User: The target is a C2 domain-containing protein from Caenorhabditis: MHSNGISRGHNGDSRRSSMVDATGRFCSQPMTGSPEILVGLCYDDKHEVVSVCIEKASSLGSDNAHPPDSFIRIIGIDEFNTELSRHKTDTIKHSTQPVYSHHCTMKFSKDKVETSTVRVEVWTVTGILRRKVQIGSISIGFASSTPDANEHWHQMMQIPSQKLSDLFPLSTYEDLDKRYI

The starting minibinder, 70 residues long, is: QRAREEREQEELLAILRAIYRELRAIFSRAQQRGGRSFFRNGGNLPIFQFQQAFLALFQLIAAEERRRQQ

Backbone model:
């Protein structure tokens, strides 16, 4: 079992738009504008495939920062947080309300789909060195970040072959000390 | 012997997934039938708390099995 944690350090600087929690993980407390992402899900139970549509995001910025260049990483994971598959959108430049219009599919067998998850990560490309920094995420499924995301996954399974879309809140932060990796 | 242990682990996990599926369905039906949740909470929170417990259980089992097989 793997846990991603980053300890929050004490500092005296003012963070206008984001926080990193005590474990160092991306926080579920959005700082500005309540960022969201519009995601559509459809389960094809005959072919055992989840279709994921990443339509657009909103409020991906902070007050005094330039609009980010951003892309979405879509990761299928099992009940043990093991990656089963991954996909990536094109990068949308200079927007706090990017439109990705991305569609991908992932294999999830009937006997495991109820304990599977799709993790949707928002990444930015920042600075002169073009570093990739994750600024937010939402997990939809067994390891859901919110009760509504968990219920959405269940509804997807109950209504096969129909795309079900909703706006999901992103756990986001903005950190003056950007991560590298 | 290792193949036997892997089959037994897969069978346990399949049983646990089936138990989770059935219990979640029971909670969901009870919540829908009552107009009030079977628990005091409104909305999706009671089912979510139940699911979080099972997530933790799956994660503990997987970590223990990985340790045993090292």
């Amino acid at each position: 079992m793997h846990s991603n944690g980053i300890s929050r350090g004490h500092n005296g600087d003012s963070r206008r738009s984001s926080m990193v929690d005590a474990t160092g993980r991306f926080c579920s407390q959005p700082m500005t504008g309540s960022p969201e992402i519009l995601v559509g899900l459809c389960y094809d139970d005959k072919h055992e495939v989840v279709s994921v549509c990443i339509e657009k995001a909103s409020s991906l910025g902070s007050d005094n920062a330039h609009p980010p260049d951003s892309f979405i990483r879509i990761i299928g994971i099992d009940e043990f947080n093991t990656e089963l598959s991954r996909h990536k959108t094109d990068t949308i430049k200079h927007s706090t309300q990017p439109v990705y219009s991305h569609h991908c599919t992932m294999k999830f067998s009937k006997d495991k789909v109820e304990t599977s998850t799709v993790r949707v990560e928002v990444w930015t490309v920042t600075g002169i060195l073009r570093r990739k920094v994750q600024i937010g995420s939402i997990s939809i499924g067994f390891a859901s970040s919110t009760p509504d995301a968990n219920e959405h996954w269940h509804q997807m399974m109950q209504i096969p072959s129909q795309k079900l879309s909703d706006l999901f809140p992103l756990s986001t932060y903005e950190d003056l000390d950007k991560r590298y990796i | 012997q290792r193949a036997r242990e892997e089959r037994e682990q897969e069978e346990l996990l399949a049983i646990l997934r089936a138990i989770y599926r059935e219990l979640r369905a029971i909670f969901s039906r009870a919540q829908q039938r009552g107009g009030r949740s079977f628990f005091r909470n409104g909305g999706n929170l009671p089912i979510f708390q139940f699911q979080q417990a099972f997530l933790a259980l799956f994660q503990l089992i997987a970590a223990e099995e990985r340790r045993r097989q090292q």

Where do they meet?

Expert: Two binder helices lie against target loops carrying E79, F80, E114 and F142, and a target helix carrying P147, N150, E151 and H154. The binder's first helix supplies L13, R17, Y20, R21 and R24, a loop supplies N44, and the second helix supplies F48, Q51, F54, L55, F58 and A62. All structures and binding outcomes here are computed, not measured.

User: What do the binder mutations F54→G and L55→I do?

Expert: Predicted binding is greatly reduced. Both original residues rest against target F142, and L55 also meets A143. The variant has no reliable pose, but glycine plausibly costs both packing and helix stability.

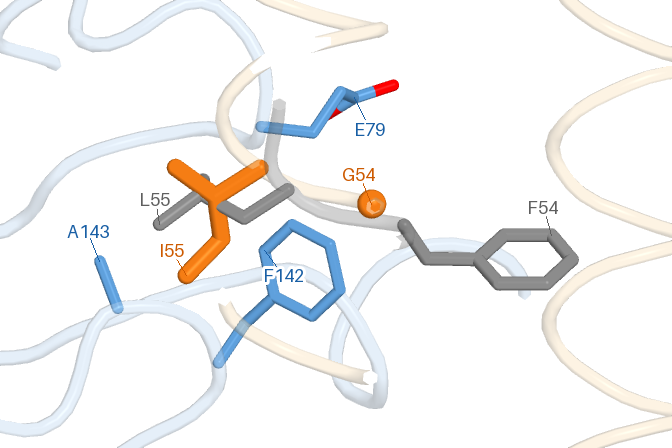
F54→G and L55→I near target E79, F142 and A143, with old side chains gray, new ones orange and target residues blue. Each close-up shows one of several predicted models, with close polar atoms joined by dashes; the description keeps to bonds found in a majority of the models.

User: And F54→L with L55→A?

Expert: Again, predicted binding is sharply reduced from the start. The new contacts are uncertain, though shrinking both side chains may leave target F142 poorly covered.

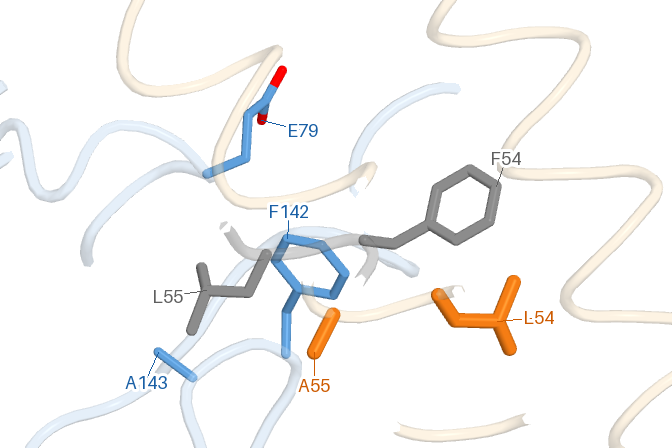
F54→L and L55→A, overlaid on the earlier pose, near target F142 and A143.

User: What about N44→M and F58→L?

Expert: They reduce predicted binding. Binder N44 hydrogen-bonds to target D148, while F58 lies against target E79, F80, T115 and F142. Losing either the amide or the ring could matter, but the variant cannot be placed reliably.

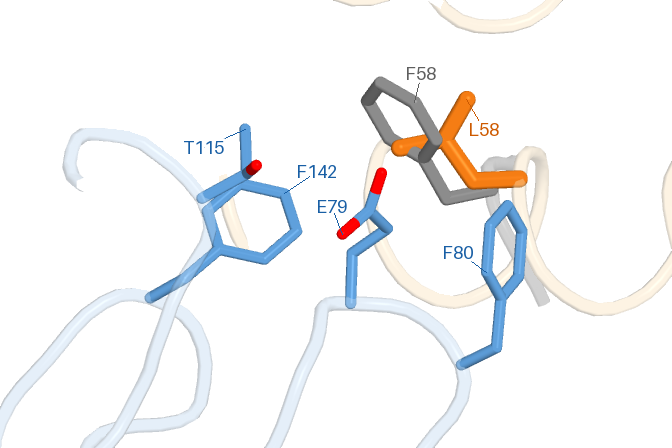
F58→L beside target E79, F80, T115 and F142.

User: How do R21→Y, F58→V and R66→A fare?

Expert: Predicted binding is reduced, with no dependable pose. Tyrosine cannot reproduce R21's salt bridge to target E114, and valine has less reach than F58, so either may contribute. Binder R66, on the second helix, has no stable contact to lose.

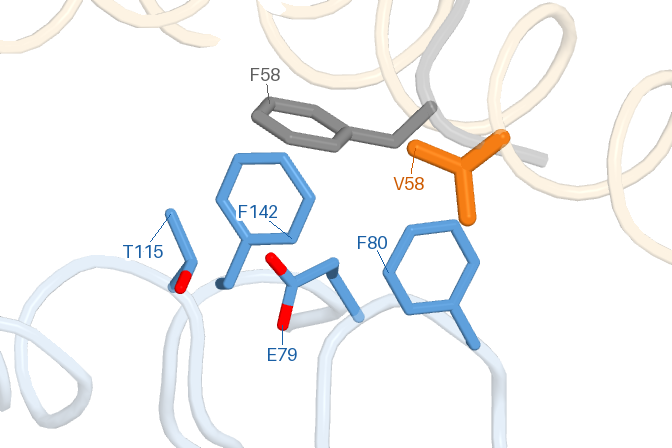
F58→V with target E79, F80, T115 and F142.

User: What happens with R24→F and A62→L?

Expert: This pair reduces predicted binding. Binder R24 forms a salt bridge with target E151 and hydrogen bonds with N150 and H154, which a phenyl ring cannot supply. A62 touches target F80, but whether leucine fits there is unresolved because the new pose is uncertain.

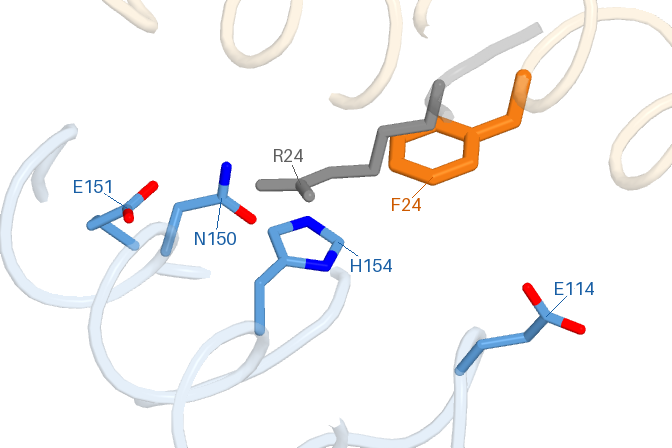
R24→F near target N150, E151 and H154.

User: And R17→N together with F58→V?

Expert: There is a large reduction in predicted binding. Binder R17 pairs with target E79 and lies against the like-charged K112. No trustworthy pose emerges, but a short, neutral asparagine probably forfeits the salt bridge, while valine removes the ring that also meets E79.

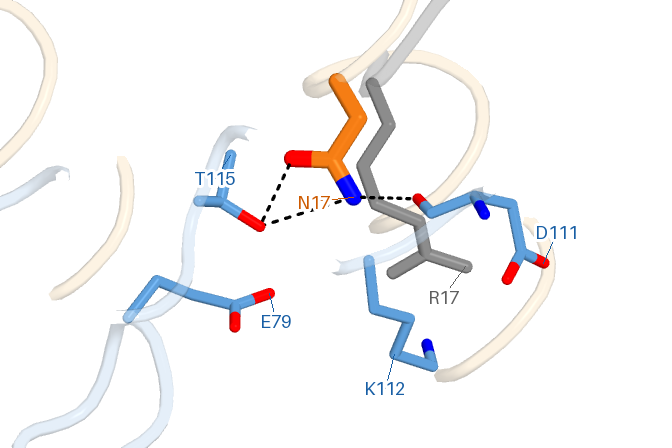
R17→N near target E79, D111, K112 and T115.

User: What do R17→E and N44→H give?

Expert: Predicted binding is reduced. Glutamate might suit target K112 yet repel E79, and histidine may not preserve N44's hydrogen bond to target D148. The variant's placement is too doubtful to check either idea.

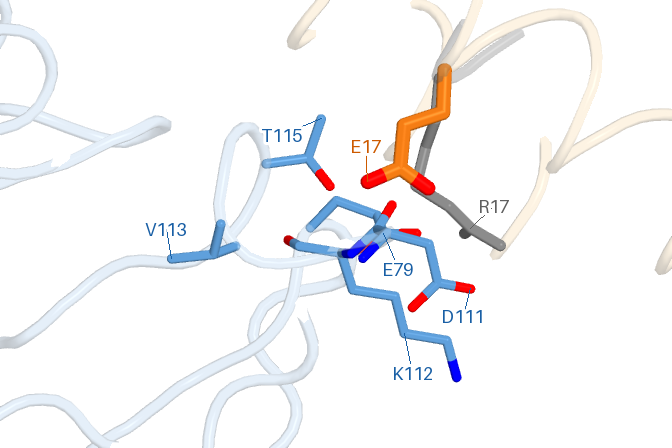
R17→E, overlaid on the earlier pose, near target E79, D111 and K112.

User: How about R21→Q, F54→Y and L55→M?

Expert: Together they reduce predicted binding. Glutamine removes the charge that pairs with target E114, while the other mutations reshape the nonpolar surface facing target F142. Without a settled pose, the contacts cannot say which matters.

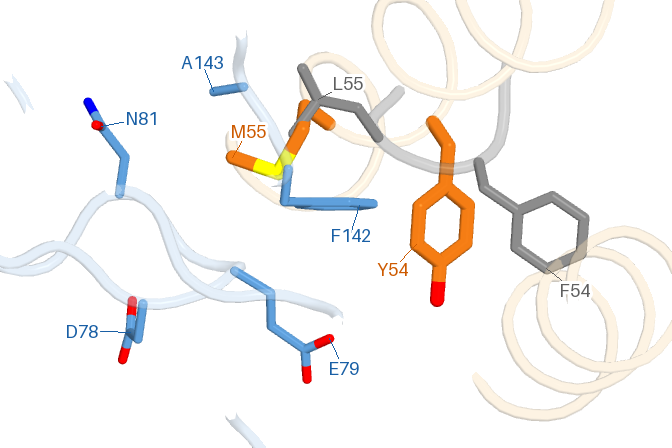
F54→Y and L55→M near target E79, N81, F142 and A143.

User: What is the effect of R24→S with F48→Y?

Expert: Predicted binding is reduced, and the new geometry is unclear. Serine is probably too short to replace R24's polar links to the target helix. Binder F48 sits against target S144, T146, P147 and N150, and the effect of its added hydroxyl cannot be separated out.

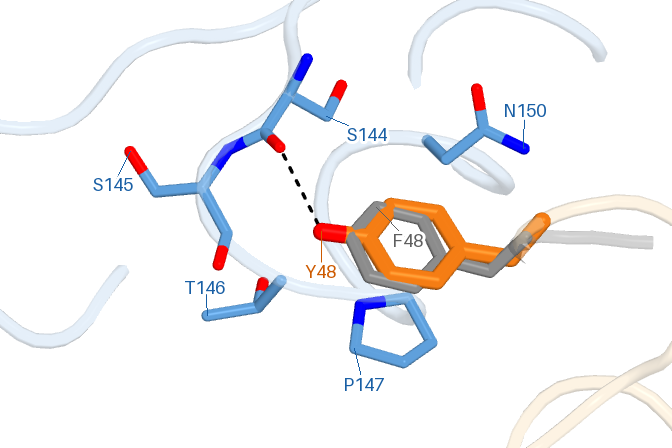
F48→Y beside target S144, T146, P147 and N150.

User: And R17→K, F48→L and F58→H?

Expert: Predicted binding is strongly reduced. Lysine keeps the positive charge that pairs with target E79, but both phenylalanines give way to smaller or more polar groups. Lost packing is a reasonable guess, with no credible pose to confirm it.

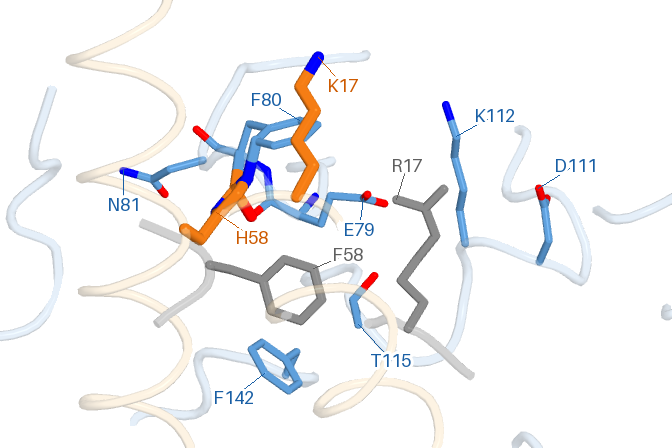
R17→K and F58→H near target E79, F80, K112 and F142.

User: What about F58→W and A62→W?

Expert: Predicted binding is essentially unchanged. Binder W58 keeps contact with target E79, T115 and F142 and hydrogen-bonds to E79's backbone. It leaves target F80, which W62 touches as alanine does. Elsewhere, binder F48 gains target S145 and Y20 loses target T115. Large aromatics seem tolerated here, but the starting design remains the running best.

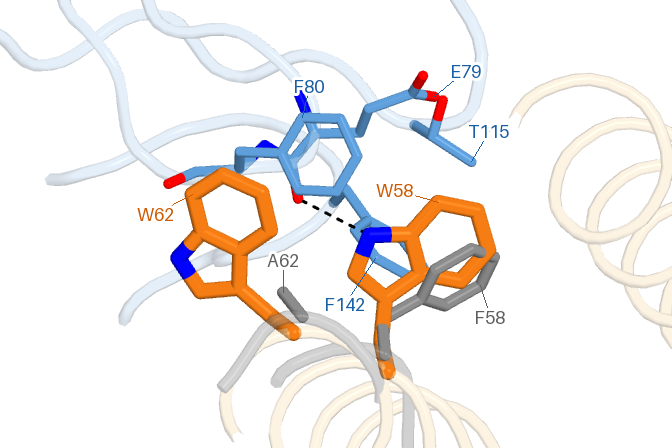
F58→W and A62→W near target E79, F80 and F142, with the old binder overlaid on the new pose.

User: How do L55→E, F58→I and Q59→L turn out?

Expert: They greatly reduce predicted binding. The pose is unreliable, but a charge would probably sit poorly where L55 meets the nonpolar target F142 and A143, and isoleucine lacks F58's broad face. Binder Q59 has no consistent contact beforehand.

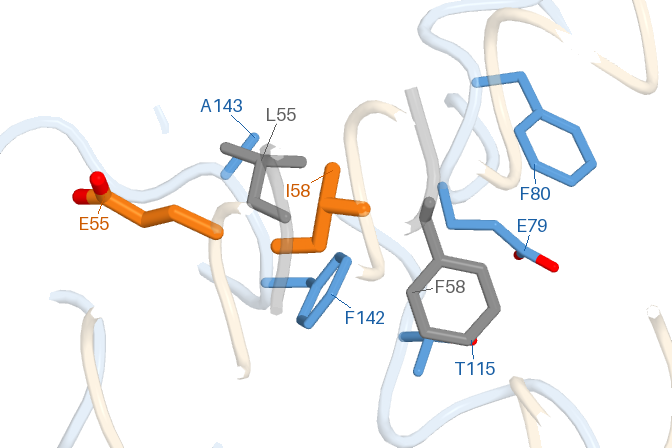
L55→E and F58→I, overlaid on the earlier pose, near target F80, F142 and A143.

User: What comes of N44→K, F48→W and L60→E?

Expert: Predicted binding is greatly improved, making this variant the running best. Binder W48 meets target S144, T146, P147 and N150, as phenylalanine does, and its larger ring may cover them better. K44 gives up the asparagine's contacts, and position 60 on the second helix has no stable contact either way. Binder Y20 gains a hydrogen bond and packing with target H154, while Q51 loses packing against target F142 and E10 approaches the like-charged target D111. No single mutation can take the credit.

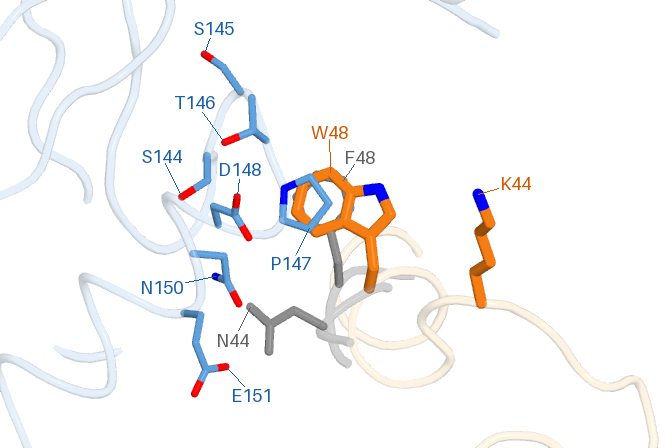
N44→K and F48→W near target S144, P147, D148, N150 and E151.

User: On that background, what do F54→Y and F58→H do?

Expert: Predicted binding is heavily reduced. Both phenylalanines touch target F142, and F58 also reaches E79 and F80. More polar rings may suit this largely hydrophobic patch poorly, though their placement is uncertain.

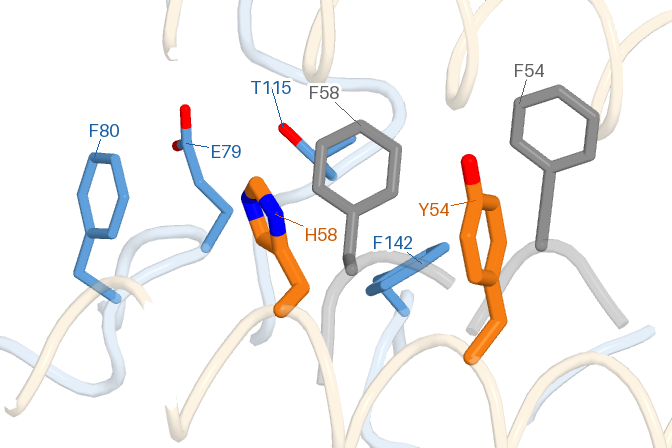
F54→Y and F58→H near target E79, F80 and F142.

User: And R17→I, F54→L and I61→R?

Expert: The reduction in predicted binding is large. Binder I17 touches target T115 but loses the salt bridge to E79. On the second helix, R61 loses the isoleucine's contact with target F80, while L54 still meets target F142. Binder R24 also loses its hydrogen bond to target N150. These losses apparently outweigh gains such as a hydrogen bond from W48 to the backbone of target S144.

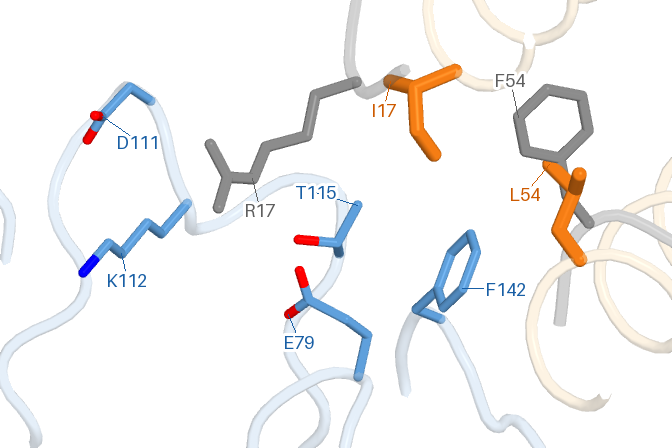
R17→I and F54→L near target E79, K112, T115 and F142.

User: What about I47→K and E65→L?

Expert: Predicted binding is improved, and both mutations join the running best. Neither original residue, both on the second helix, holds a steady contact. K47 now forms a salt bridge with target E151, a plausible source of the gain, although L65 could help indirectly without a stable contact of its own. Meanwhile, binder Q51 loses a hydrogen bond to target N150, and F58 loses contact with target F80.

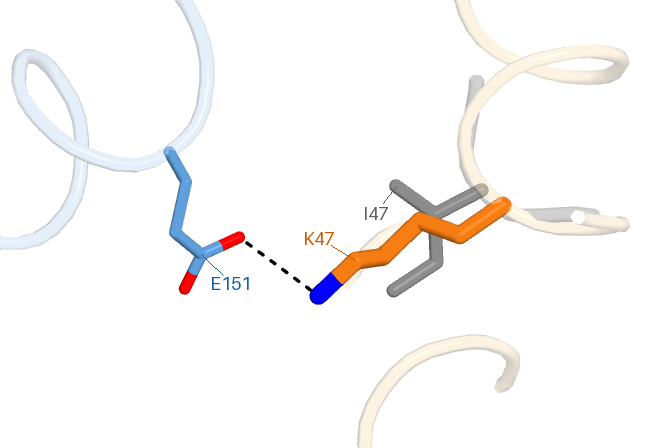
I47→K beside target E151.

User: How do L55→V and A62→G compare with that?

Expert: They improve predicted binding and are carried forward. Binder V55 retains contact with target F142 and A143, while G62 only grazes target F80, which alanine rests against. Binder Q59 gains contact with target N81, but Y20 loses target H154 and F54 loses target F142. Smaller side chains may let the helix settle differently; the contacts do not clearly explain the gain.

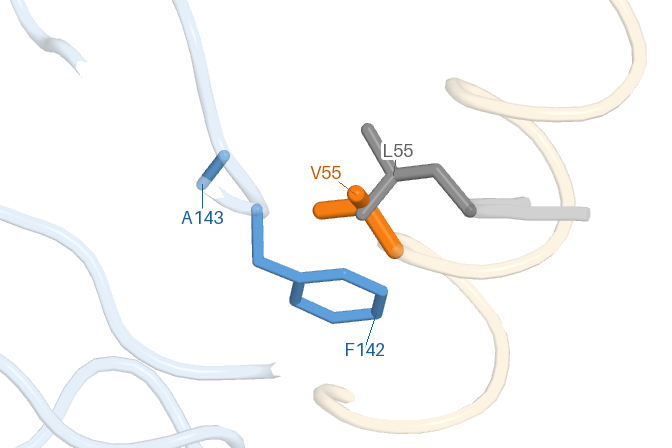
L55→V beside target F142 and A143.

User: What happens with R24→V and Q52→L?

Expert: Predicted binding is reduced. Binder V24 still touches target H154 but loses the salt bridge to E151 and the hydrogen bonds to N150 and H154. On the second helix, Q52 only brushes target I181, L52 has no lasting contact, and F54 regains target F142. The missing arginine is the likelier cause, consistent with the variants carrying F24 and S24.

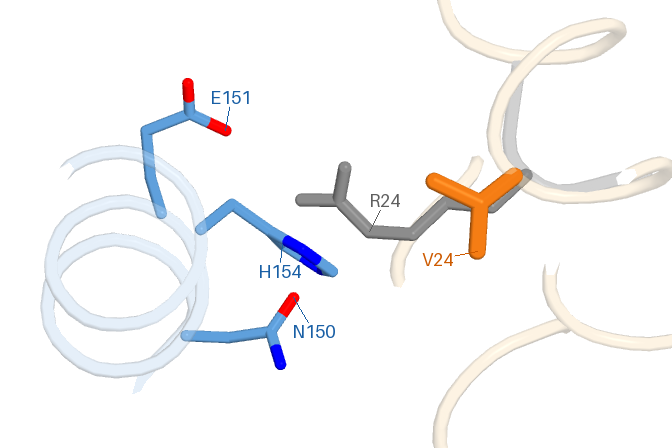
R24→V near target N150, E151 and H154.

User: Which design comes out best overall?

Expert: It is the one carrying N44→K, I47→K, F48→W, L55→V, L60→E, A62→G and E65→L. Its predicted binding is greatly improved over the start, and its interface is modelled with confidence.

Its sequence is: QRAREEREQEELLAILRAIYRELRAIFSRAQQRGGRSFFRNGGKLPKWQFQQAFVALFQEIGAELRRRQQ

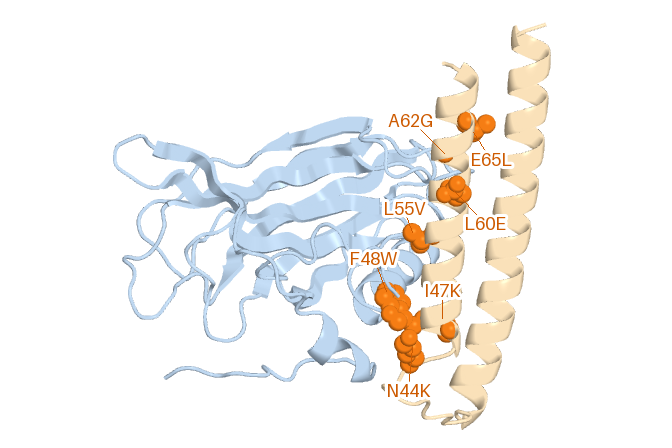
The whole final complex, with the target pale blue, the binder pale orange and side chains that differ from the start as orange spheres.

User: So what does this target want from a binder?

Expert: The predictions favor hydrophobic packing flanked by positive charges. Binder R17 pairs with target E79, R21 with E114, and both R24 and K47 with E151. They also favor tryptophan at binder position 48 against target S144 through P147, a compact nonpolar residue such as valine at 55 against target F142 and A143, and phenylalanine or tryptophan at 58. In the best design, binder Y20 also covers target F142, Q51 hydrogen-bonds to that residue's backbone, and L13 and L65 rest on target F80.

The predictions argue against replacing the arginines at 17, 21 and 24, putting a negative charge at 55, or using aliphatic residues or histidine at 58. Keeping F54 looks prudent, since every variant replacing it has reduced predicted binding, even though it lacks a steady contact in the best design. Every variant combines mutations, so these preferences for individual positions remain inferences.